Nanobody Edits against a DUF6894 Family Protein

The target is a DUF6894 family protein from Bradyrhizobium sp. CCGB12.

Target sequence: MARHERIRVPLDSREMAMPEPPAPLPVFPGMTFFHFDLYDGNEDHTDEDGNDLPDVPAARRLAIEALGQMIIDAGVKDQHGLKAVTVRDARGEVLRVSANIIVSTP
Starting nanobody sequence: EVQLQASGGGLVQAGGSLRLSCAASRQFFSSADVGWYRQAPGKQRELVASITSGGSTNYPDSVKGRFAISRDNAENTVYLQMNSLKPEDTAVYYCFTRLVGMISFWGQGTQVTVSS

Predicted complex (target, then binder):
Amino acid sequence: MARHERIRVPLDSREMAMPEPPAPLPVFPGMTFFHFDLYDGNEDHTDEDGNDLPDVPAARRLAIEALGQMIIDAGVKDQHGLKAVTVRDARGEVLRVSANIIVSTP
Amino acid sequence: EVQLQASGGGLVQAGGSLRLSCAASRQFFSSADVGWYRQAPGKQRELVASITSGGSTNYPDSVKGRFAISRDNAENTVYLQMNSLKPEDTAVYYCFTRLVGMISFWGQGTQVTVSS
Repeated sequence: MARHERIRVPLDSREMAMPEPPAPLPVFPGMTFFHFDLYDGNEDHTDEDGNDLPDVPAARRLAIEALGQMIIDAGVKDQHGLKAVTVRDARGEVLRVSANIIVSTP
Repeated sequence: EVQLQASGGGLVQAGGSLRLSCAASRQFFSSADVGWYRQAPGKQRELVASITSGGSTNYPDSVKGRFAISRDNAENTVYLQMNSLKPEDTAVYYCFTRLVGMISFWGQGTQVTVSS
């Protein structure tokens, strides 16, 4: 699938360890490439494109925002149950945020 | 199940029109920005049209005035009306949803071929 149009910072070198001796890396601010997989309560949605973000706290904040939007949609549609966002980087799953909408009546 | 399915492509003569549609099963469709990208052989993918959850549209100069995007939140469907088609519009067209302005999900593409 095609990548989004934003020009990526060229300094994201999260690929395999280099053969020795490694070349020095440029001195630039680091960005990490994260993927945000959604479970919307019905279907799984895999984030193939990904996004460059400065760090895990930035990725966590975005994941929480995405979760919040799914909850708002669920409220409009009176949908219940689990919703989740899984954050991945080159090494695998970094974190997961989730919410479970449970309606209890007396 | 197919989560984003684009349809309506085909072969059309230059100057003609096509209407693409993309049906979504995504529970977050109403909150997402939605739109269309295209990719011709040997070229980078380019934005063709987008429409925000609030209804604001965006088009690159290459299609402005010829293409129109719309959305139907009740049917979870986005449309692209393409008029005055040119051979340069030949590409695979993909619909997308984008949550929180950053997280994009793509559908299967549909081929549009414009003959001169």

The structures described here are computed, and so is every binding effect: each is a prediction, not a measurement.

1. The first variant, built on the starting design as template, carries Arg26Thr + Phe28Tyr + Phe105Gly. In silico, its affinity declines sharply relative to the template. In the template, the binder's Arg26 hydrogen-bonds to the target's His45, Phe28 packs against target residues Leu38, His45 and Met70, and Phe105 covers Leu38, His45, Thr46 and Asp47. The variant has no reliable predicted placement, so its new contacts cannot be read. Glycine has no side chain to replace the phenylalanine ring, which may contribute, but the three edits cannot be separated. The template is unchanged.

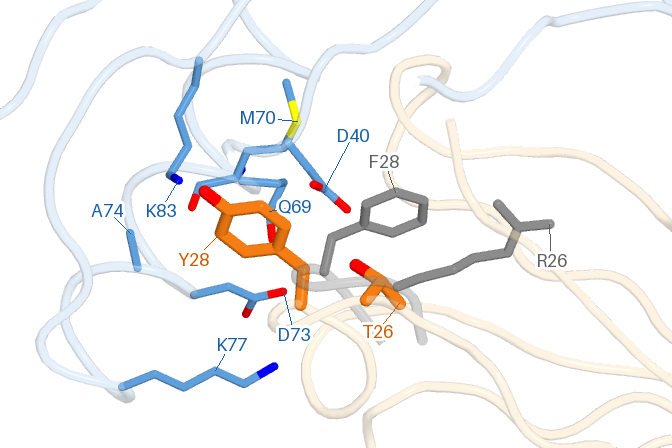
Arg26Thr and Phe28Tyr laid onto the earlier design's pose, near the target's Asp40, Met70, Asp73 and Lys77, with old side chains gray, new ones orange and target residues blue. Throughout, dashed lines are the polar contacts of just the one model drawn; the text counts only contacts that most of the models share.

2. The next variant combines Phe28Arg + Phe29Trp + Ser31Leu. Predicted binding of this binder to the target, given these edits, drops steeply. Phe28 sits in the first binding loop (CDR1) against the target's Leu38, His45 and Met70; its neighbor Phe29 only grazes the target's Asp73, and Ser31 rests on Gln69. No dependable pose emerges for the variant. One plausible factor is that Arg28 brings a positive charge to a largely nonpolar contact, though the other two edits may share the blame. The starting design remains the template.

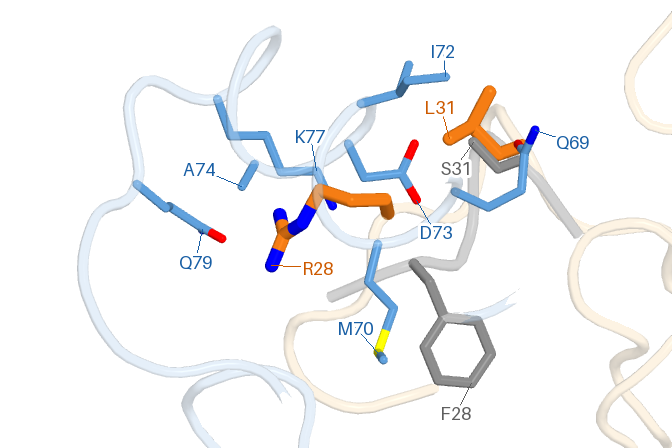
Phe28Arg and Ser31Leu laid onto the earlier design's pose, near the target's Gln69, Met70, Ile72 and Asp73.

3. Here the edits are Gln27Arg + Ile103Leu. Looking at the pair, the predicted binding verdict is strongly unfavorable. Gln27 uses its backbone to hydrogen-bond to the target's Asp40 and Lys77, and it also packs on Asp40 and Asn42. Ile103, in the third binding loop (CDR3), fills a space beside Phe36, Asp47 and Leu62 of the target. The variant's own contacts are not resolved. An arginine near the target's Lys77 sets like charges close together, a possible cost, but the contribution of Ile103Leu is unknown. Neither edit is kept.

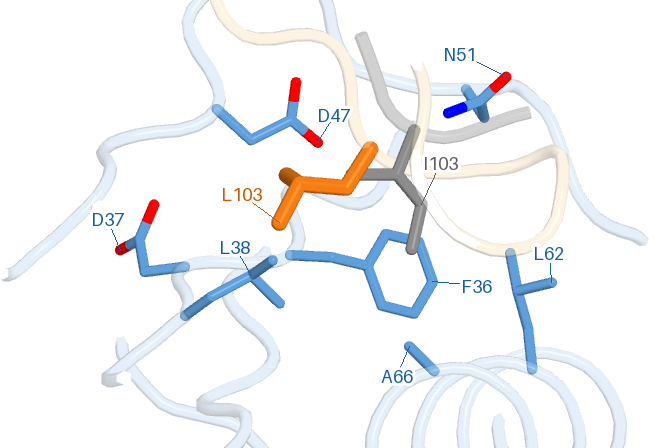
Ile103Leu laid onto the earlier design's pose, near the target's Phe36, Leu38, Asp47 and Leu62.

4. This variant carries Arg26Tyr + Phe28Leu + Phe105Leu. In silico, its affinity is worse than the template's. This time the new contacts can be followed in a shifted pose. Tyr26 leaves the target's His45 for Asp73, Leu28 touches only Gln69, and Leu105 keeps His45 but loses Leu38, Thr46 and Asp47. The binder's Gln3 also loses its side-chain hydrogen bond to the backbone of Asp44. Ser104 gains a hydrogen bond to Asp49, evidently without making up the difference. Leucine is smaller than phenylalanine and lacks its ring, which probably explains part of the lost coverage. The template stands.

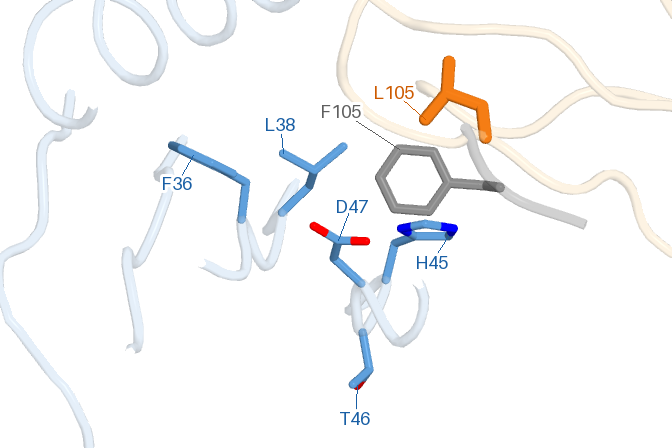
Phe105Leu beside the target's Phe36, Leu38, His45, Thr46 and Asp47.

5. Two edits are made here, Gln27Ser + Met102Val. Predicted binding of this binder to the target, given both, drops. Ser27 keeps a backbone hydrogen bond to the target's Lys77 but loses the one to Asp40, along with the packing on Asp40 and Asn42. Val102 still packs on Asn51 and Leu62 and adds Ile7, yet its backbone no longer hydrogen-bonds to Asn51. As the pose shifts, the binder's unedited Arg26 also lets go of His45. Both new side chains are shorter than the old, which likely loosens the fit. The template does not change.

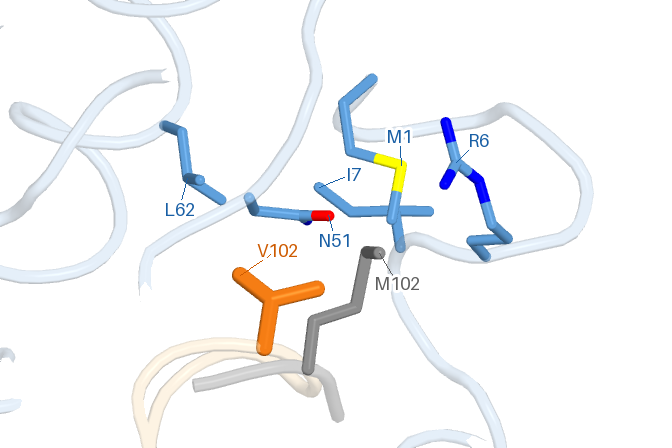
Met102Val near the target's Ile7, Asn51 and Leu62, with the old binder laid onto the new pose.

6. The variant now combines Phe29Arg + Leu99Gln + Val100Tyr. Looking at these three, the predicted binding verdict is strongly unfavorable. In the template, Leu99 packs on the target's Ala66 and Gln69, while Val100 lies against Leu62, Glu65 and Ala66; Phe29 has only marginal contact with Asp73. The variant's placement is too uncertain to show what replaces these contacts. Gln99 puts a polar group where a nonpolar side chain had met Ala66, and this may weaken the packing, but the trio offers no way to isolate it. The starting design carries on.

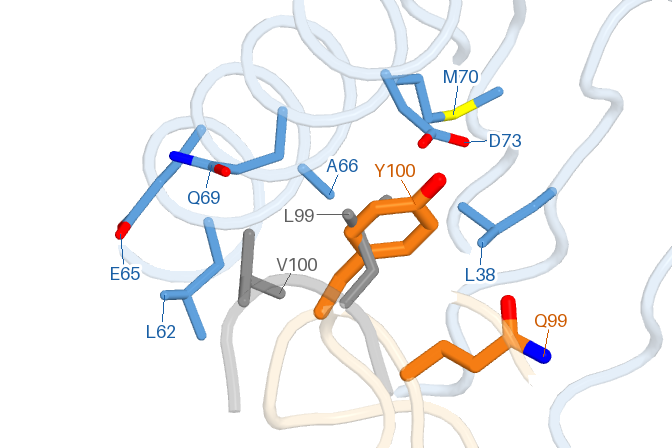
Leu99Gln and Val100Tyr near the target's Leu62, Glu65, Ala66 and Gln69.

7. Ser31Asp + Val100Ser come next. In silico, the variant's affinity falls far below the template's. Ser31 packs on the target's Gln69, and Val100 covers Leu62, Glu65 and Ala66. The prediction does not settle on a pose, so neither new side chain can be assigned contacts. Two explanations are reasonable and cannot be told apart: Asp31 adds a negative charge in the neighborhood of the target's Asp73, and Ser100 is more polar than the valine it replaces. The template is retained.

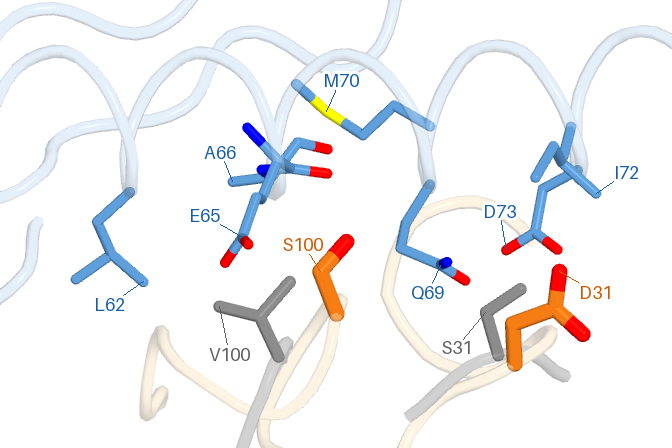
Ser31Asp and Val100Ser laid onto the earlier design's pose, near the target's Leu62, Glu65, Ala66, Gln69 and Asp73.

8. The edits in this variant are Phe28Leu + Phe105Tyr. Predicted binding of this binder to the target, given the two, drops by a large margin. Both phenylalanines meet the target's Leu38 and His45; Phe28 also reaches Met70, and Phe105 also reaches Thr46 and Asp47. What the new side chains touch is left unresolved. Tyrosine keeps an aromatic ring but adds a polar hydroxyl, which may be awkward in a packed site, while leucine removes a ring altogether. Neither edit enters the template.

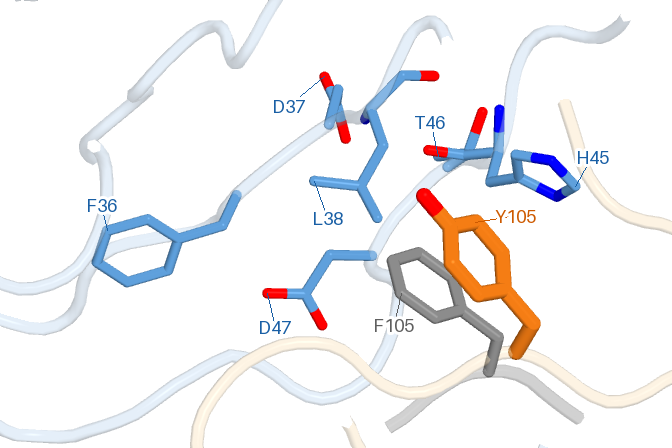
Phe105Tyr laid onto the earlier design's pose, near the target's Phe36, Leu38, His45, Thr46 and Asp47.

9. This variant carries Phe28Ala + Phe29Glu + Leu99Met. Looking at the set, the predicted binding verdict is strongly unfavorable. Phe28 packs on the target's Leu38, His45 and Met70, Leu99 on Ala66 and Gln69, and Phe29 sits at the edge near Asp73. No trustworthy arrangement is available for the variant. Alanine is much smaller than phenylalanine and would be expected to leave space unfilled, while Glu29 places a negative charge near an aspartate. The effects remain entangled, and the template is still the starting design.

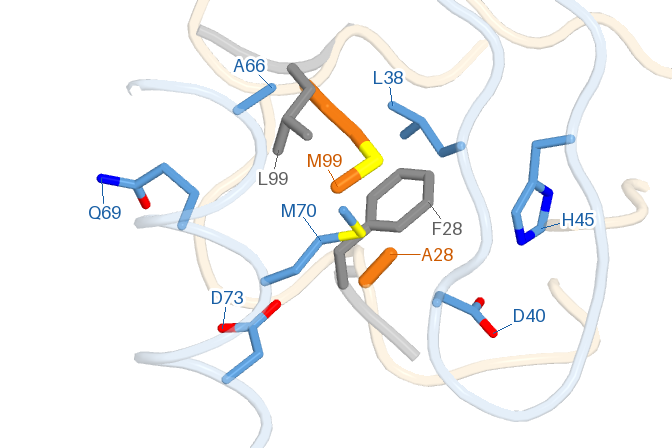
Phe28Ala and Leu99Met laid onto the earlier design's pose, near the target's Leu38, His45, Ala66, Gln69 and Met70.

10. Arg26Ser + Ser31Gln are introduced together. In silico, the variant's affinity improves over the template's. Ser26 gives up the hydrogen bond and packing that Arg26 had with the target's His45, leaving only light contact there. Gln31, by contrast, spreads from Gln69 onto Ile72 and Asp73. Elsewhere, Gln27 loses its backbone hydrogen bond to Lys77. The longer, uncharged Gln31 probably helps by covering more of the target, although the pair does not show how much each edit contributes. This variant becomes the new template, with Ser26 and Gln31 in place.

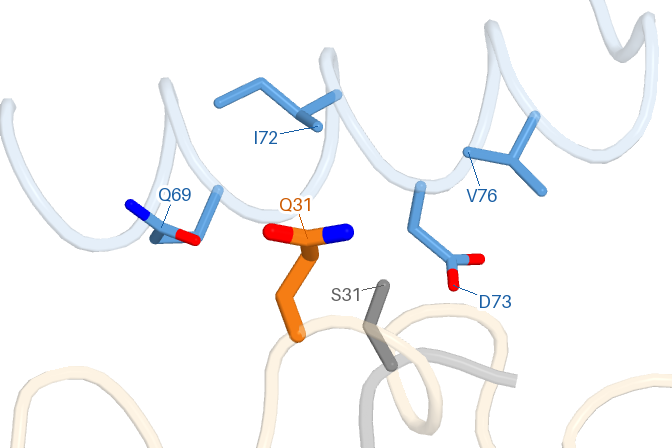
Ser31Gln near the target's Gln69, Ile72, Asp73 and Val76.

11. On the new template, the edits are Gly101Leu + Phe105Ile. Predicted binding of this binder to the target, given them, drops heavily. Gly101 makes no steady contact with the target, whereas Phe105 packs on Leu38, His45, Thr46 and Asp47. The variant cannot be positioned with any assurance. Isoleucine is nonpolar but has no aromatic ring, so it may cover this patch less fully; the added bulk of Leu101 could matter as well. The template keeps Gly101 and Phe105.

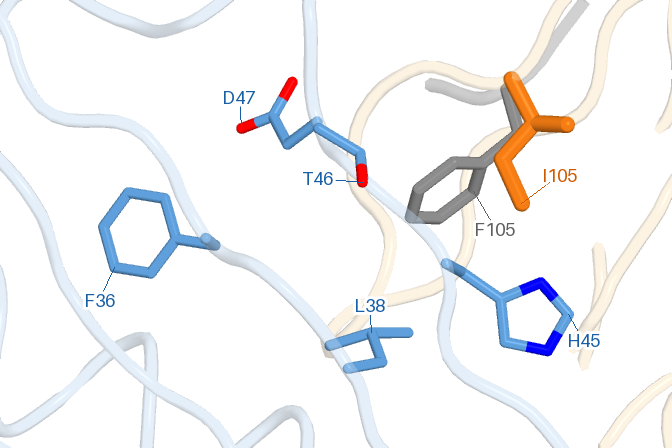
Phe105Ile laid onto the earlier design's pose, near the target's Phe36, Leu38, His45, Thr46 and Asp47.

12. The variant here has Ser26Lys + Ser30His. Looking at this pair, the predicted binding verdict is strongly unfavorable. Ser30 hydrogen-bonds to the target's Asp73 through both its backbone and its side chain. His30 retains the backbone bond, loses the side-chain one and packs on the target's Val76 instead. Lys26 forms a backbone hydrogen bond to Lys77, but the pose shifts, and two others vanish: one from Gln27's backbone to Asp40 and one from the binder's Asn76 to Lys77. Bringing two lysines together probably carries a charge penalty. The template is left alone.

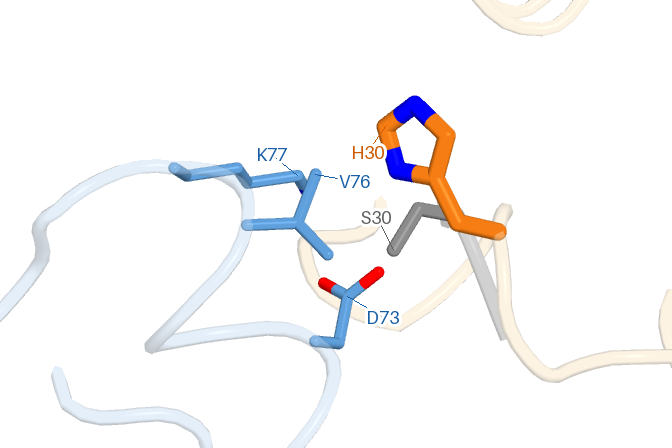
Ser30His near the target's Asp73, Val76 and Lys77.

13. Three edits are combined: Gln27Ser + Gln31Tyr + Met102Val. In silico, the variant's affinity declines sharply relative to the template. Gln27 holds the target's Asp40 through its backbone, Gln31 packs on Gln69, Ile72 and Asp73, and Met102 bonds through its backbone to Asn51 while packing on Asn51 and Leu62. The variant's contacts cannot be read. Two of the edits already lowered the prediction as a pair on the starting design, so the fall need not come from Tyr31. Nothing is carried forward.

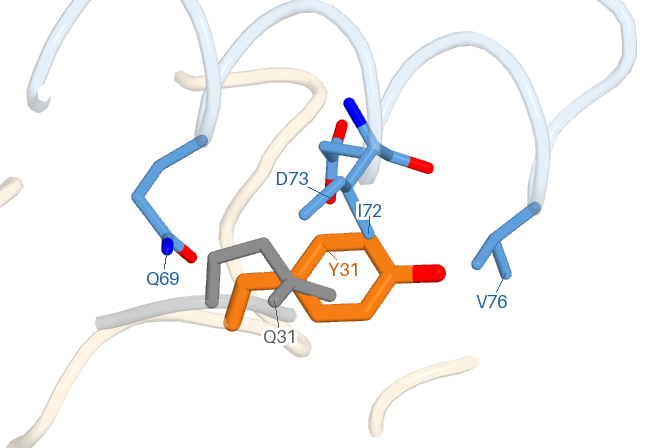
Gln31Tyr laid onto the earlier design's pose, near the target's Gln69, Ile72, Asp73 and Val76.

14. Phe28Gln + Asp33Asn make up this variant. Predicted binding of this binder to the target, given both, drops markedly. Phe28 lies against the target's Leu38, His45 and Met70, and Asp33 packs on Leu11. The prediction gives no firm placement after the edits. Glutamine is polar and has no ring, so it is probably a poor stand-in for Phe28, though the loss of charge at position 33 may also play a part. The template persists.

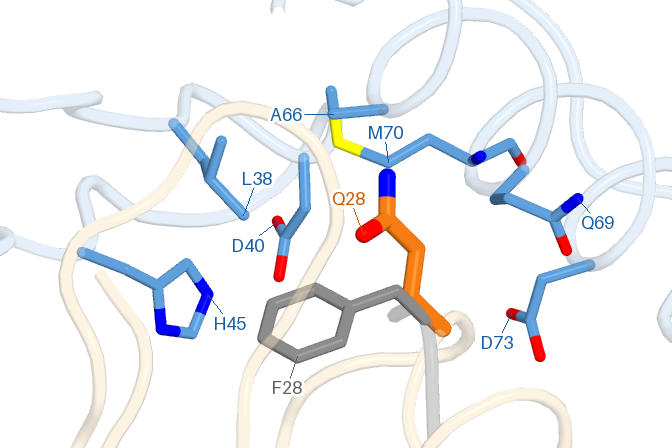
Phe28Gln laid onto the earlier design's pose, near the target's Leu38, His45, Gln69 and Met70.

15. The edits are now Gln31Tyr + Arg98Phe. Looking at the two, the predicted binding verdict is strongly unfavorable. Gln31 packs on the target's Gln69, Ile72 and Asp73, and Arg98 on Val9 and Leu11. The new contacts are not defined. Tyrosine is bulkier than glutamine and may not fit the same space, yet Arg98Phe also swaps a charged side chain for an aromatic one, so the cause stays open. Gln31 and Arg98 remain in the template.

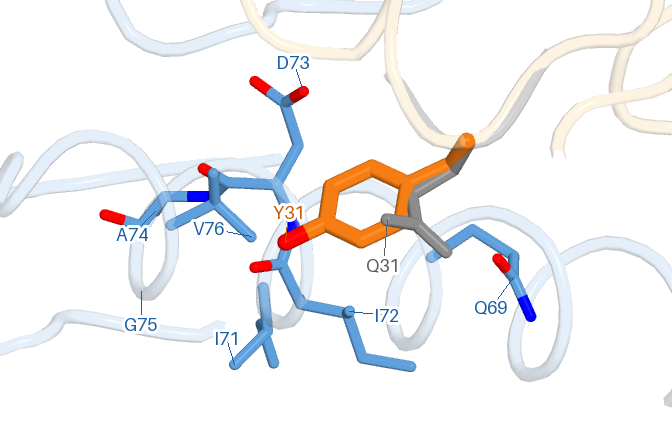
Gln31Tyr laid onto the earlier design's pose, near the target's Gln69, Ile72, Asp73 and Val76.

16. This variant joins Gln27Ser + Gln31Arg + Met102Val. In silico, its affinity is lower than the template's. Arg31 keeps the packing on the target's Gln69, Ile72 and Asp73 and adds a hydrogen bond to Gln69. Ser27 bonds through its backbone to Asp40 and Lys77 but no longer packs on Asn42, and Val102 loses the backbone bond to Asn51. In the shifted pose, Ser30's backbone bond to Asp73 and the binder's Asn76 bond to Lys77 also disappear. Those losses probably outweigh the gain at position 31. The template holds.

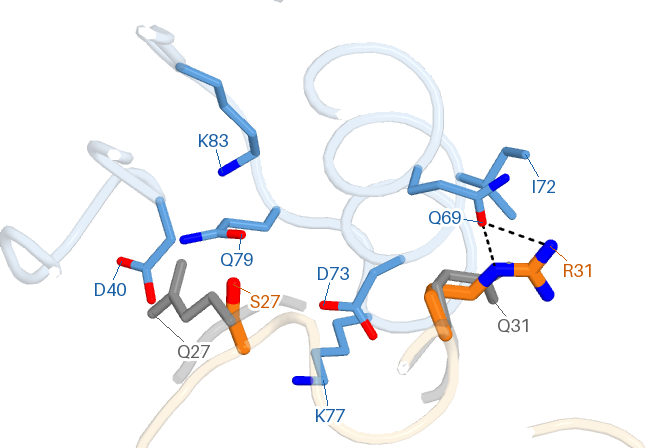
Gln27Ser and Gln31Arg near the target's Asp40, Gln69, Asp73 and Lys77.

17. Asp33Gly + Arg98Met + Val100Phe are tried together. Predicted binding of this binder to the target, given all three, drops severely. Asp33 packs on the target's Leu11, Arg98 on Val9 and Leu11, and Val100 on Leu62, Glu65 and Ala66. No settled pose shows what becomes of them. Phenylalanine is considerably larger than valine and may crowd the site, but two neighboring contacts are altered at once, so this is only one possibility. The template is unaltered.

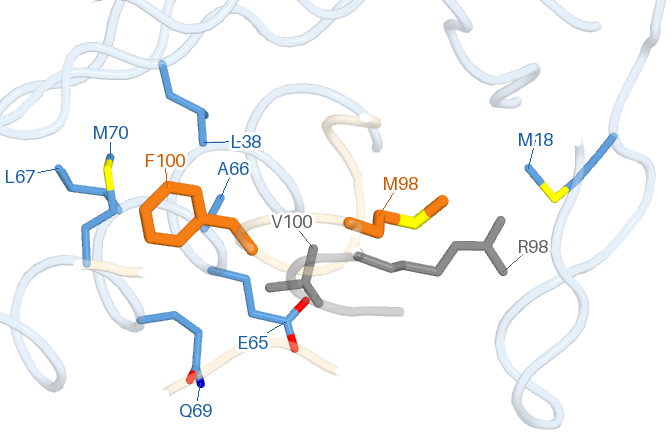
Arg98Met and Val100Phe laid onto the earlier design's pose, near the target's Glu65, Ala66, Gln69 and Met70.

18. Gln27Ser + Met102Val return as a pair, now on the template with Ser26 and Gln31. Looking at them, the predicted binding verdict is strongly unfavorable. Ser27 keeps the backbone hydrogen bond to the target's Asp40 and adds a side-chain bond to that residue's backbone, but loses Asn42. Val102 retains only Leu62, giving up Asn51 entirely. The shorter valine probably covers less than methionine. With no third edit present, the loss belongs to this pair, though not to either member alone. The template continues.

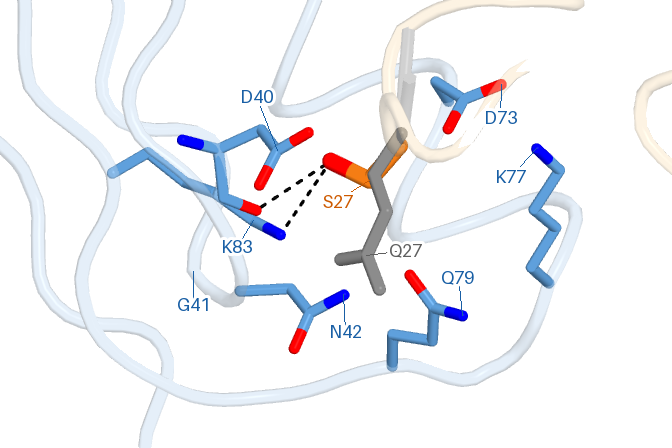
Gln27Ser near the target's Asp40, Asn42, Lys77 and Gln79.

19. The last variant carries Ser26Gly + Ser50Arg + Val100Leu. In silico, its affinity improves over the template's. Leu100 keeps the target's Leu62, Glu65 and Ala66 and extends to Gln69. Gly26 still makes only light contact, and Arg50 has no steady contact at all. The pose shifts: Phe28 gains a backbone hydrogen bond to Asp73, while Gln27 stops packing on Asn42. Leucine's slightly larger nonpolar side chain likely suits the site, but the gain cannot be assigned to it alone. All three edits are carried forward.

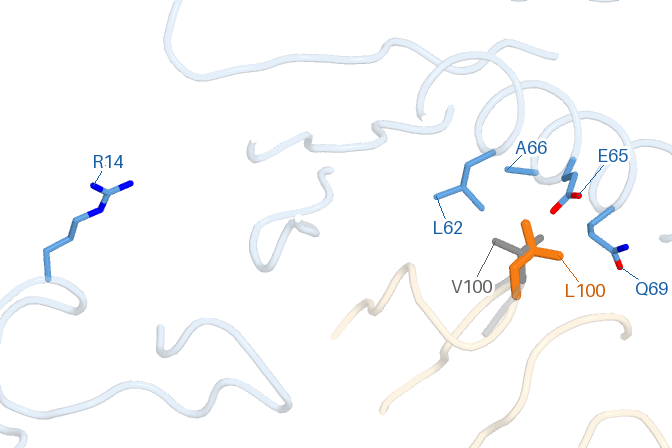
Val100Leu near the target's Leu62, Glu65, Ala66 and Gln69.

This variant is the best design overall, and its predicted binding is far stronger than that of the starting design. It differs from the start by Arg26Gly + Ser31Gln + Ser50Arg + Val100Leu.

Final nanobody sequence: EVQLQASGGGLVQAGGSLRLSCAASGQFFSQADVGWYRQAPGKQRELVARITSGGSTNYPDSVKGRFAISRDNAENTVYLQMNSLKPEDTAVYYCFTRLLGMISFWGQGTQVTVSS

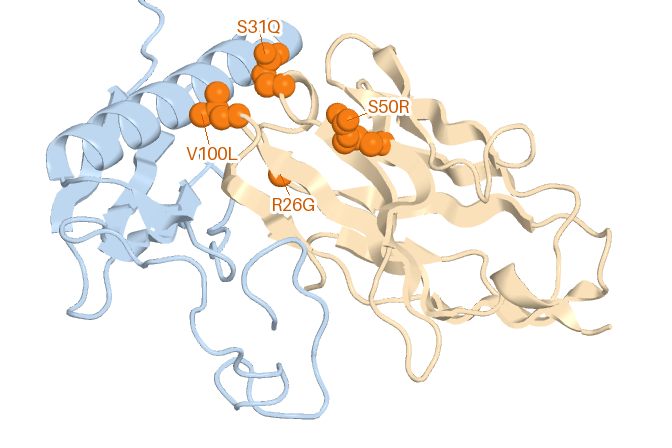
The whole final complex, with the target pale blue, the binder pale orange and the side chains that differ from the start shown as orange spheres.

The predictions favor a binder that keeps nonpolar side chains on the target's nonpolar patches. Phe28 and Phe105 both cover the target's Leu38 and His45, and every replacement tried at either position belongs to a losing variant, even tyrosine, which keeps the ring. At position 100, leucine appears in the best design, while serine, tyrosine and phenylalanine all appear in losing ones; a medium-sized nonpolar side chain is the working choice. Leu99 and Ile103 are also best left in place, although their replacements were tested only alongside other edits.

Around the target's Asp73, the predictions favor polar contact without added negative charge. Ser30 bonds to this aspartate, and Gln31 packs on it together with Gln69 and Ile72. Leucine, aspartate and tyrosine at position 31 occur only in losing variants. Arginine there does too, but beside the Gln27Ser + Met102Val pair, which loses by itself, so arginine remains untested on its own merits. That same pair, unfavorable on two templates, argues for keeping Gln27 and Met102 together, near Asp40 and Asn51.

Position 26 seems to need little: serine and glycine occur in the two improved variants, whereas lysine and tyrosine occur in losing ones. Threonine, also small, loses in company, so size alone is no guarantee. Asp33 and Arg98, near the target's Leu11, are prudent to keep, though neither was tested alone. What to avoid, then, is trimming or polarizing the phenylalanine contacts, adding positive charge near Lys77, and changing Gln27 and Met102 together.